Student: This site on the YmaF-like protein sets aromatic rings on exposed strands beside acidic side chains, so a binder has to cover greasy surface while accommodating charge.

The target is: MICGHTHYYEGITSCEHGHVHGFAGFTSYAPDTPGHVHYIRGVTTYNNGHVHEYCFYTCPAVPLPGGGHTHLIKGKTAYAAGHIHRMKVYSSDEIM

The starting nanobody is: DVQLVESGGGLVQPGGSLRLSCAASESLSSILLVAWYRQGPGEQRELVAVIAKNGITDYADSVKGRFTISRDNAKNMVYLLMSNLRPEDTAVYYCNRRRRDPWGQGTQVTVSS

The predicted pose of the binder on its target:
Amino acid sequence: MICGHTHYYEGITSCEHGHVHGFAGFTSYAPDTPGHVHYIRGVTTYNNGHVHEYCFYTCPAVPLPGGGHTHLIKGKTAYAAGHIHRMKVYSSDEIM
Amino acid sequence: DVQLVESGGGLVQPGGSLRLSCAASESLSSILLVAWYRQGPGEQRELVAVIAKNGITDYADSVKGRFTISRDNAKNMVYLLMSNLRPEDTAVYYCNRRRRDPWGQGTQVTVSS
Repeated sequence: MICGHTHYYEGITSCEHGHVHGFAGFTSYAPDTPGHVHYIRGVTTYNNGHVHEYCFYTCPAVPLPGGGHTHLIKGKTAYAAGHIHRMKVYSSDEIM
Repeated sequence: DVQLVESGGGLVQPGGSLRLSCAASESLSSILLVAWYRQGPGEQRELVAVIAKNGITDYADSVKGRFTISRDNAKNMVYLLMSNLRPEDTAVYYCNRRRRDPWGQGTQVTVSS
């Protein structure tokens, strides 16, 4: 097996200060070892005059029924325009 | 279920180009992810490129800057444009939504001097 796989993620942030942002991307690559995590880094969609950067680790792998795994992506955007947003989604299963 | 059929492979010289096609049996606009994979002689199948329905892409390091994945939802097609081909790109190429879906026949790409 070739080392490393990635996951796709997408979602909408928490509503803060009357608006939300979209986000989507692919995680860093990581080996499929027990309890592994991935790193995500990106920029939200433009809304309400700004964007937010984000950069954090996923939660550890969670097995899926029927095989494969997902990761909970739970974290905060960087501070921009006086606030942050929260991100909480499950990724796709592994892309390898 | 969705079926994906590969075509466009062939024999090319190093430095050449090919465009592979992946035809979907159902509306491509309902498919979140389509990826190209390849399997060289005696090797395990590896991810080459992936495209999400919103157009975001990712590439294996070995093909970055040389390969371009794209999708045309109106034609139910995903393409892999391969440029500056090298002998190590020789493989059977497959498109699939996920590794666990049934694999098609694939399309052979041979890069030979």

Numbering runs sequentially along each chain, not by an antibody scheme. How do they meet?

Tutor: The structures and outcomes we discuss are computed predictions, plausible but untested by experiment. Binder L32, L33 and A52 gather around target Y8, to which binder N54 hydrogen-bonds. Binder L33, V50, I56 and D58 cover target F26, and D58 hydrogen-bonds to target Y29. Along the target's terminal loop, I95 meets binder L33 and L47, while the acidic D93 and E94 face the CDR3 arginines R99 and R100.

Student: With that as the running best, what do V50M, I56L and R99I do?

Tutor: The design is predicted to bind worse. M50 additionally reaches target I95, and L56 trades target A24 for G25. I99 still touches target M96 but cannot pair with E94, and binder R100 loses target D93. The lost salt bridges may outweigh the new packing, though no mutation is isolated.

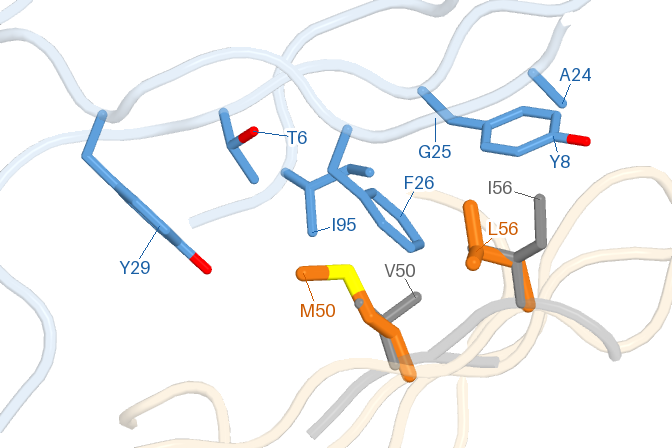
Binder I56L and V50M near target G25, F26 and I95, with old side chains gray, new ones orange and target residues blue. Throughout, dashed lines are the polar contacts of just the one model drawn; the text goes by what most predictions agree on, which may be fewer bonds.

Student: What about A52S, D58A and R99P?

Tutor: Predicted binding is far weaker. S52 stays against target Y8, but A58 gives up the hydrogen bond to target Y29, and P99 lets go of target E94 and M96. A new hydrogen bond from binder N54 to target E10 apparently cannot compensate.

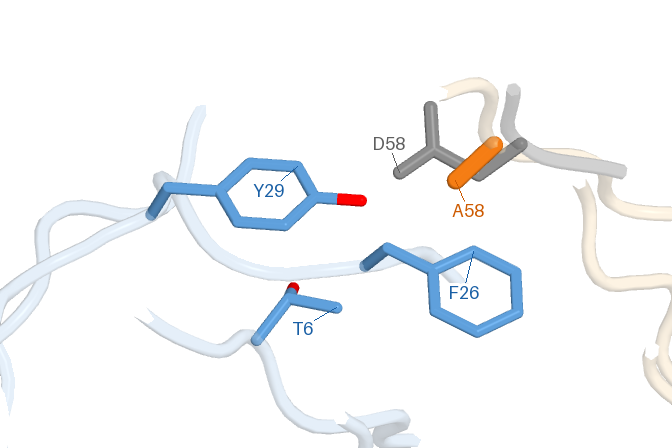
Binder D58A beside target T6, F26 and Y29.

Student: And L32F, V50S and I56P?

Tutor: The calculation strongly disfavors them and finds no reliable binding arrangement. The original side chains cover target Y8, A24 and F26. Serine offers less nonpolar surface, proline constrains the backbone and phenylalanine needs more room, so any could contribute.

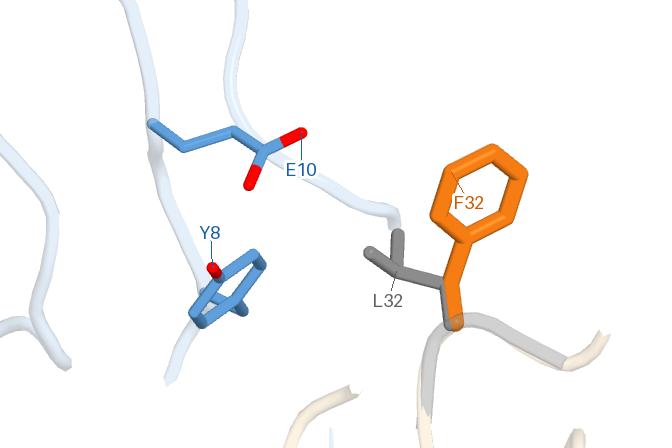
Binder L32F, overlaid on the earlier pose, near target Y8 and E10.

Student: How does D58E fare alone?

Tutor: Predicted binding is about unchanged, so the starting design stays. The longer acid keeps target F26 and rests against Y29 instead of hydrogen-bonding to it, suggesting that this bond is replaceable.

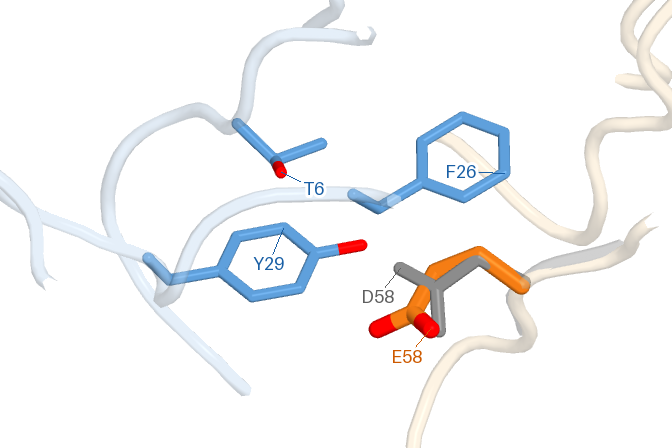
Binder D58E with target F26 and Y29.

Student: What happens with L32H, Y59D and R98L?

Tutor: The predicted effect is strongly negative, and the binder's placement becomes uncertain. Beforehand, L32 lies against target Y8, whereas Y59 only grazes target Y29 and R98 has no lasting partner. That makes L32H a suspect, though the others could affect the nanobody's own structure.

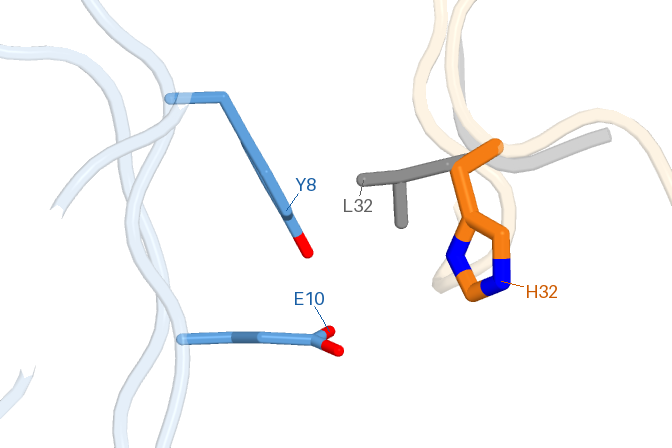
Binder L32H, superimposed on the earlier pose, beside target Y8 and E10.

Student: What does L33K do?

Tutor: The calculation is roughly indifferent, and the mutation is not kept. Lysine leaves target Y8 and F26, retains I95 and forms a salt bridge with D93, which binder R100 relinquishes. Binder K53 pairs with target E10, while binder N54 loses its hydrogen bond. Gains and losses seem to cancel.

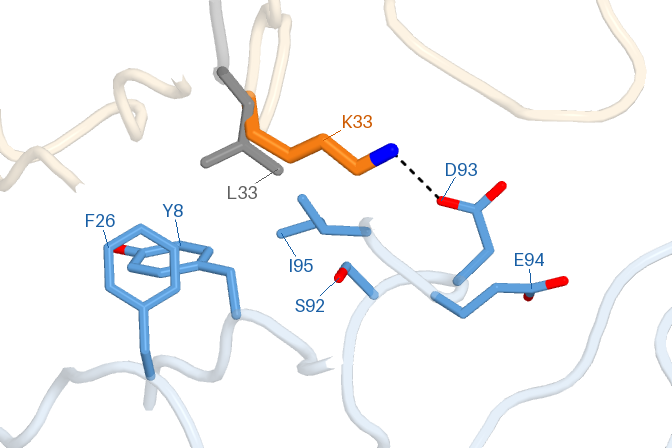
Binder L33K among target Y8, F26, D93 and I95.

Student: How about L32S, N54S and I56L?

Tutor: Predicted binding is weaker. S54 preserves the hydrogen bond to target Y8, and L56 still covers target A24 and F26, but the small S32 no longer reaches Y8. Uncovering that ring is a plausible cost, although preserved contacts do not prove the other mutations harmless.

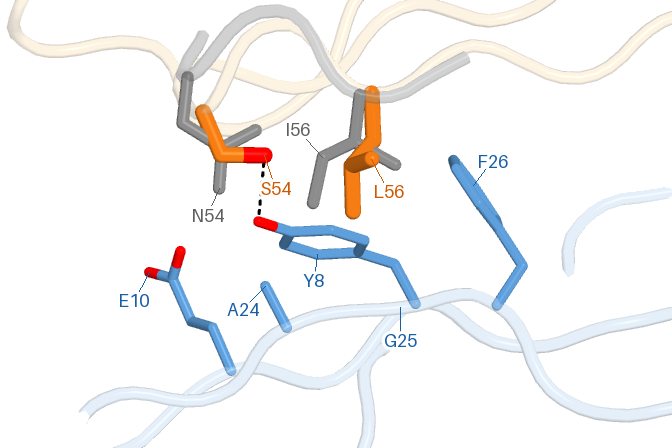
Binder I56L and N54S near target Y8, A24 and F26.

Student: And T57P, R99Y and R100E?

Tutor: This design is predicted to bind far worse, with no trustworthy complex to inspect. It removes the arginines that pair with target D93 and E94 and introduces an acid there, so repulsion is likely. Proline might also distort CDR2 where T57 brushes target F26.

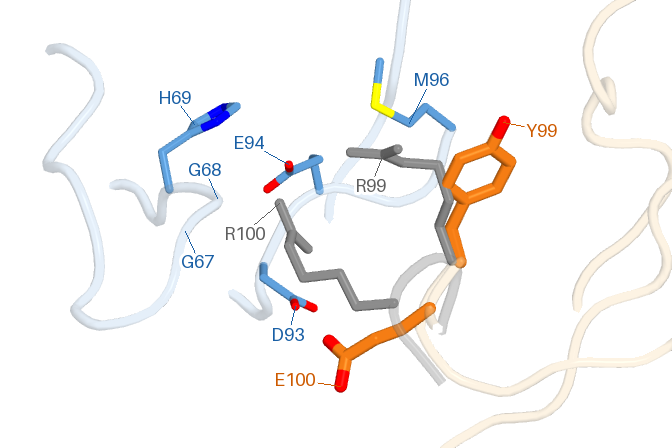
Binder R99Y and R100E, overlaid on the earlier pose, near target D93, E94 and M96.

Student: What does L32H do by itself?

Tutor: It is strongly disfavored by the calculation, and suffices to leave the binding mode unresolved. Leucine's flexible, nonpolar branch presumably fits against target Y8 in a way that a flat, polar imidazole cannot.

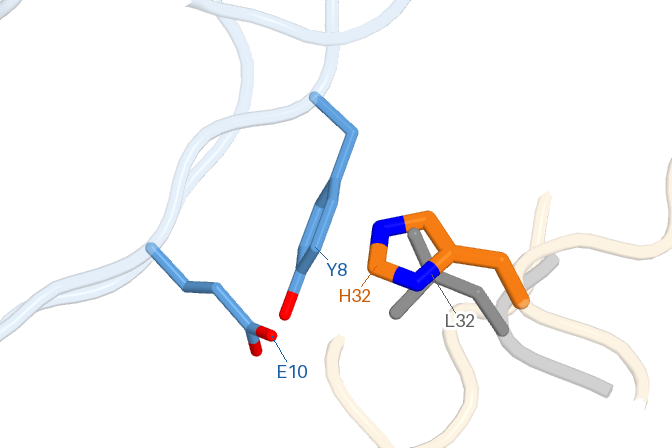
Binder L32H next to target Y8 and E10.

Student: And D58A by itself?

Tutor: Predicted binding is much weaker, without a dependable pose. Aspartate touches target F26 and Y29. Since glutamate does as well without the hydrogen bond, alanine's problem is probably that it fills too little space.

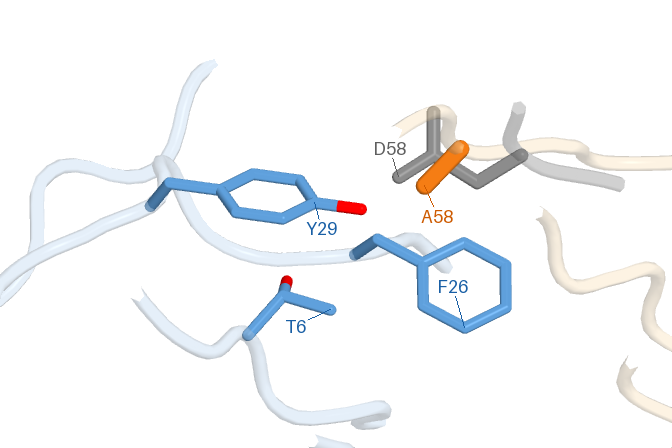
Binder D58A facing target F26 and Y29.

Student: What comes of L32R, N54K and R100D?

Tutor: The predicted effect is large and negative, and no clear docking emerges. Long cations replace residues that hold target Y8, and an acid replaces the arginine facing target D93 and E94. An acidic target evidently does not reward just any arrangement of charges.

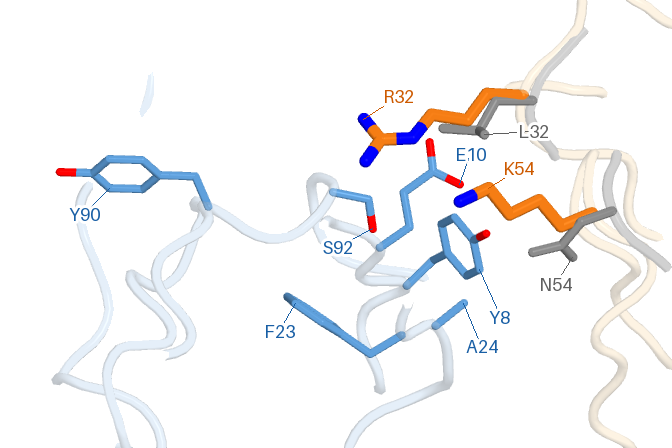
Binder N54K and L32R around target Y8 and E10.

Student: What about L32F, N54D and D58G?

Tutor: The calculation heavily disfavors the combination and cannot place it with confidence. Glycine removes the side chain lying on target F26, D54 may be repelled by target E10, and F32 may fit target Y8 poorly. Their shares cannot be separated.

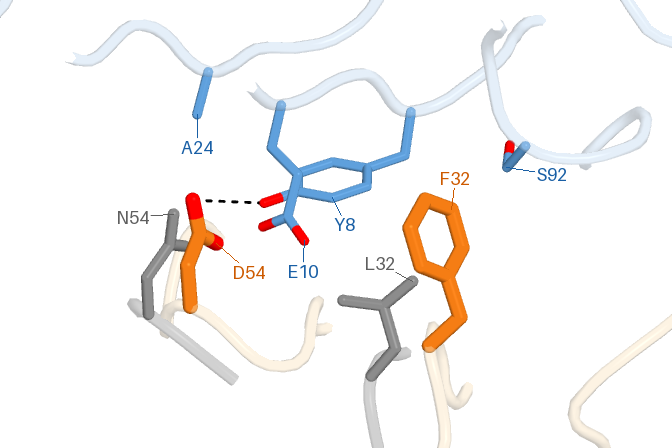
Binder N54D and L32F near target Y8, E10 and A24.

Student: How does D58W fare?

Tutor: It is predicted to bind better and becomes the running best. Tryptophan loses aspartate's hydrogen bond but spreads across target T6, F26 and Y29. Covering this largely aromatic patch seems worth more than the polar link.

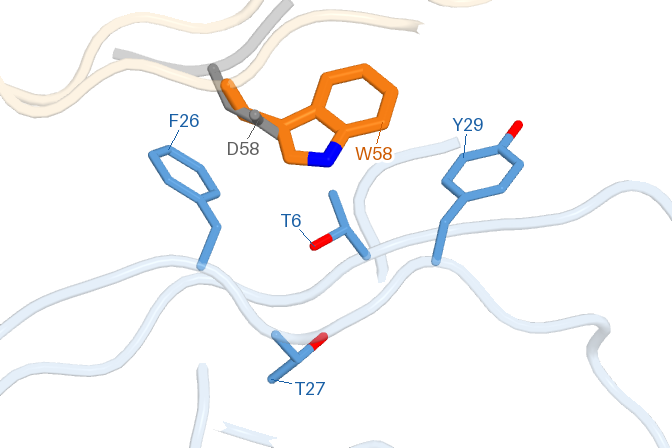
Binder D58W with target T6, F26 and Y29.

Student: Carrying W58 forward, what do L33F, I56R and W58Y do?

Tutor: Predicted binding becomes far weaker, and the geometry is left in doubt. I56 lies across target A24, G25 and F26, where arginine's charge may be costly to bury. The new rings at binder positions 33 and 58 could also disturb the packing around target F26.

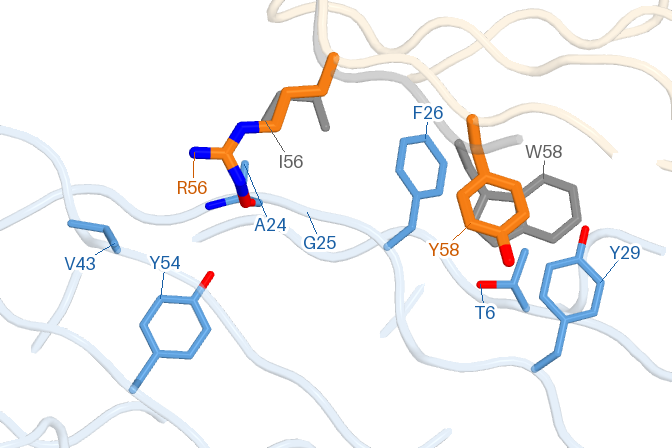
Binder I56R and W58Y near target A24, G25, F26 and Y29.

Student: And K53R alone?

Tutor: The predicted effect is strongly negative. Lysine has no stable partner, while arginine gains a salt bridge to target E10, and binder I56 slips off target G25. These contacts do not explain so large a drop.

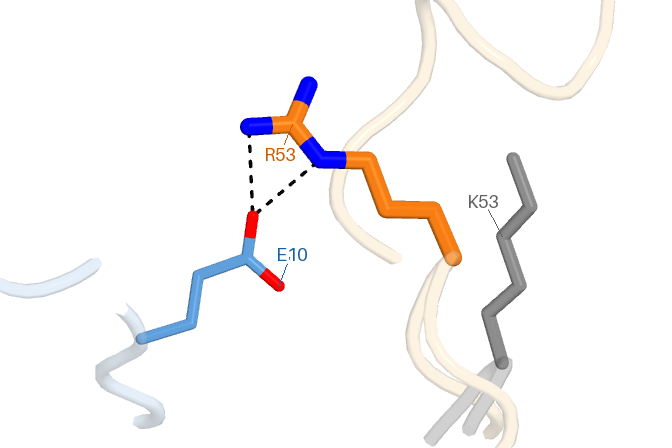
Binder K53R beside target E10.

Student: What happens with V50F, W58Y and R100H?

Tutor: The predicted effect is about neutral, so the W58 design remains the running best. The binder shifts: F50 reaches target Y8 and I95 as well as F26, Y58 moves to target M96, and H100 meets target G67 and G68 in place of arginine's salt bridges. New packing may offset the lost charge pairs.

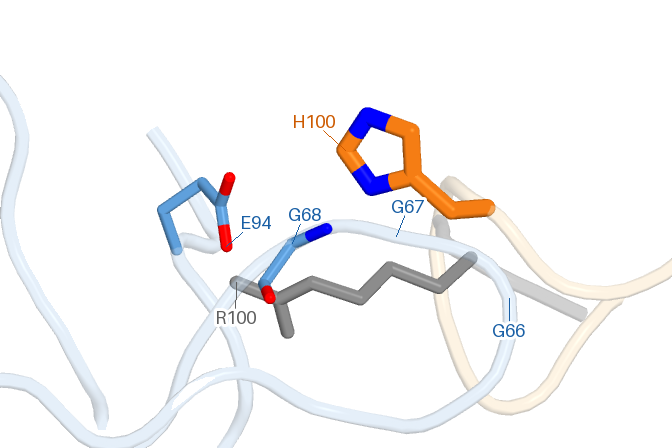
Binder R100H, with the old binder overlaid on the new pose, near target G67, G68 and E94.

Student: What does N54S do alone?

Tutor: That design is predicted to bind much worse. Serine keeps the hydrogen bond to target Y8, so that bond alone is evidently not enough. Binder R100 loses its salt bridge to target D93, but the size of the penalty remains unexplained.

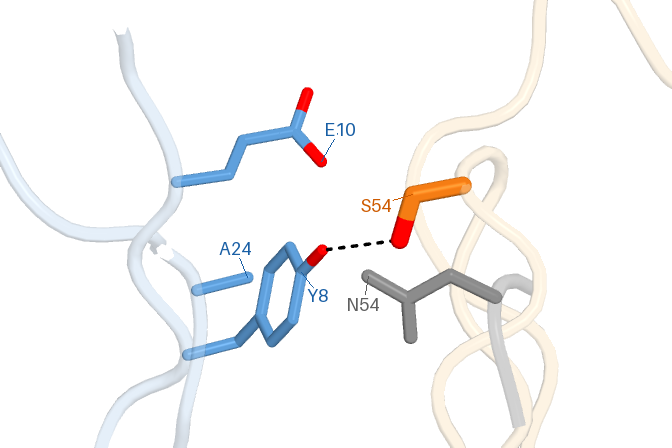
Binder N54S with target Y8, E10 and A24.

Student: And K53R, N54T and W58L?

Tutor: Predicted binding is far stronger, making this the running best. R53 lies against target E10 and forms a salt bridge with it. T54 keeps the hydrogen bond to target Y8 and adds packing against E10 and A24, plausibly through its methyl group. L58 retains only target F26. Elsewhere, binder L32 gains target E10 and binder I56 gains target Y8, while binder L33 leaves F26 and binder R100 leaves D93. Since K53R alone is strongly disfavored, the mutations may depend on one another, and none can take sole credit.

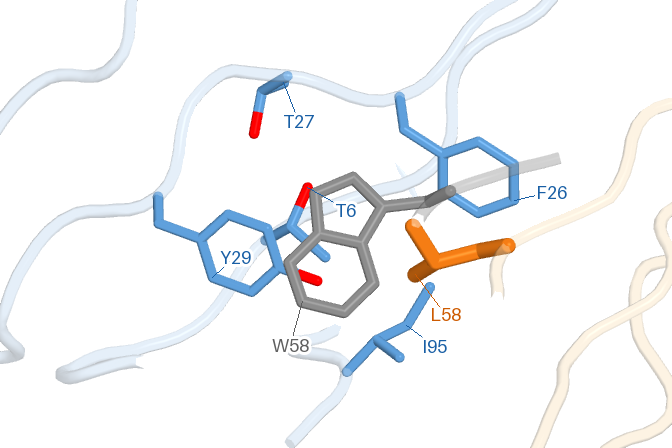
Binder W58L near target T6, F26 and Y29.

Student: Which design is best overall?

Tutor: That one, carrying K53R, N54T and D58L relative to the start, and predicted to bind far better than the starting nanobody.

Its sequence is: DVQLVESGGGLVQPGGSLRLSCAASESLSSILLVAWYRQGPGEQRELVAVIARTGITLYADSVKGRFTISRDNAKNMVYLLMSNLRPEDTAVYYCNRRRRDPWGQGTQVTVSS

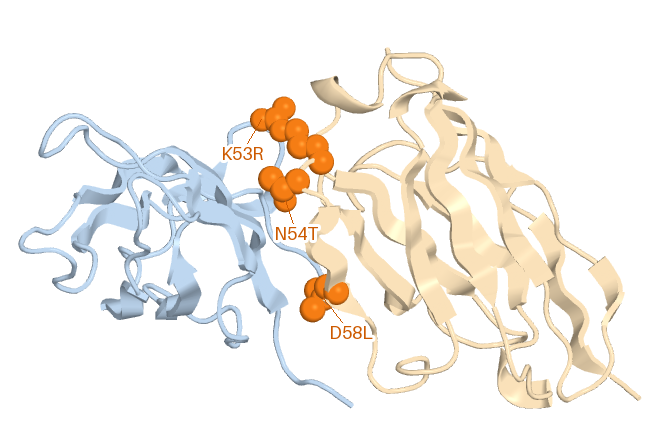
The final complex, with the target pale blue, the binder pale orange and side chains differing from the start as orange spheres.

Student: So what does this target want from a binder?

Tutor: The predictions favor nonpolar cover for target Y8, F26 and I95, supplied by binder L32, L33, L47, V50, A52 and I56, although position 33 tolerates lysine. Binder position 58 appears to need more bulk than alanine against target F26, with tryptophan favored over aspartate and leucine serving in the best combination.

Around that core, they favor binder T54 hydrogen-bonding to target Y8 together with binder R53 pairing with target E10, and binder R99 and R100 facing target E94. They argue against histidine at binder position 32, alanine at 58, and either N54S or K53R alone. Combinations that put acid at binder position 100 or proline in the contacting loops are also disfavored, though those mutations are never isolated.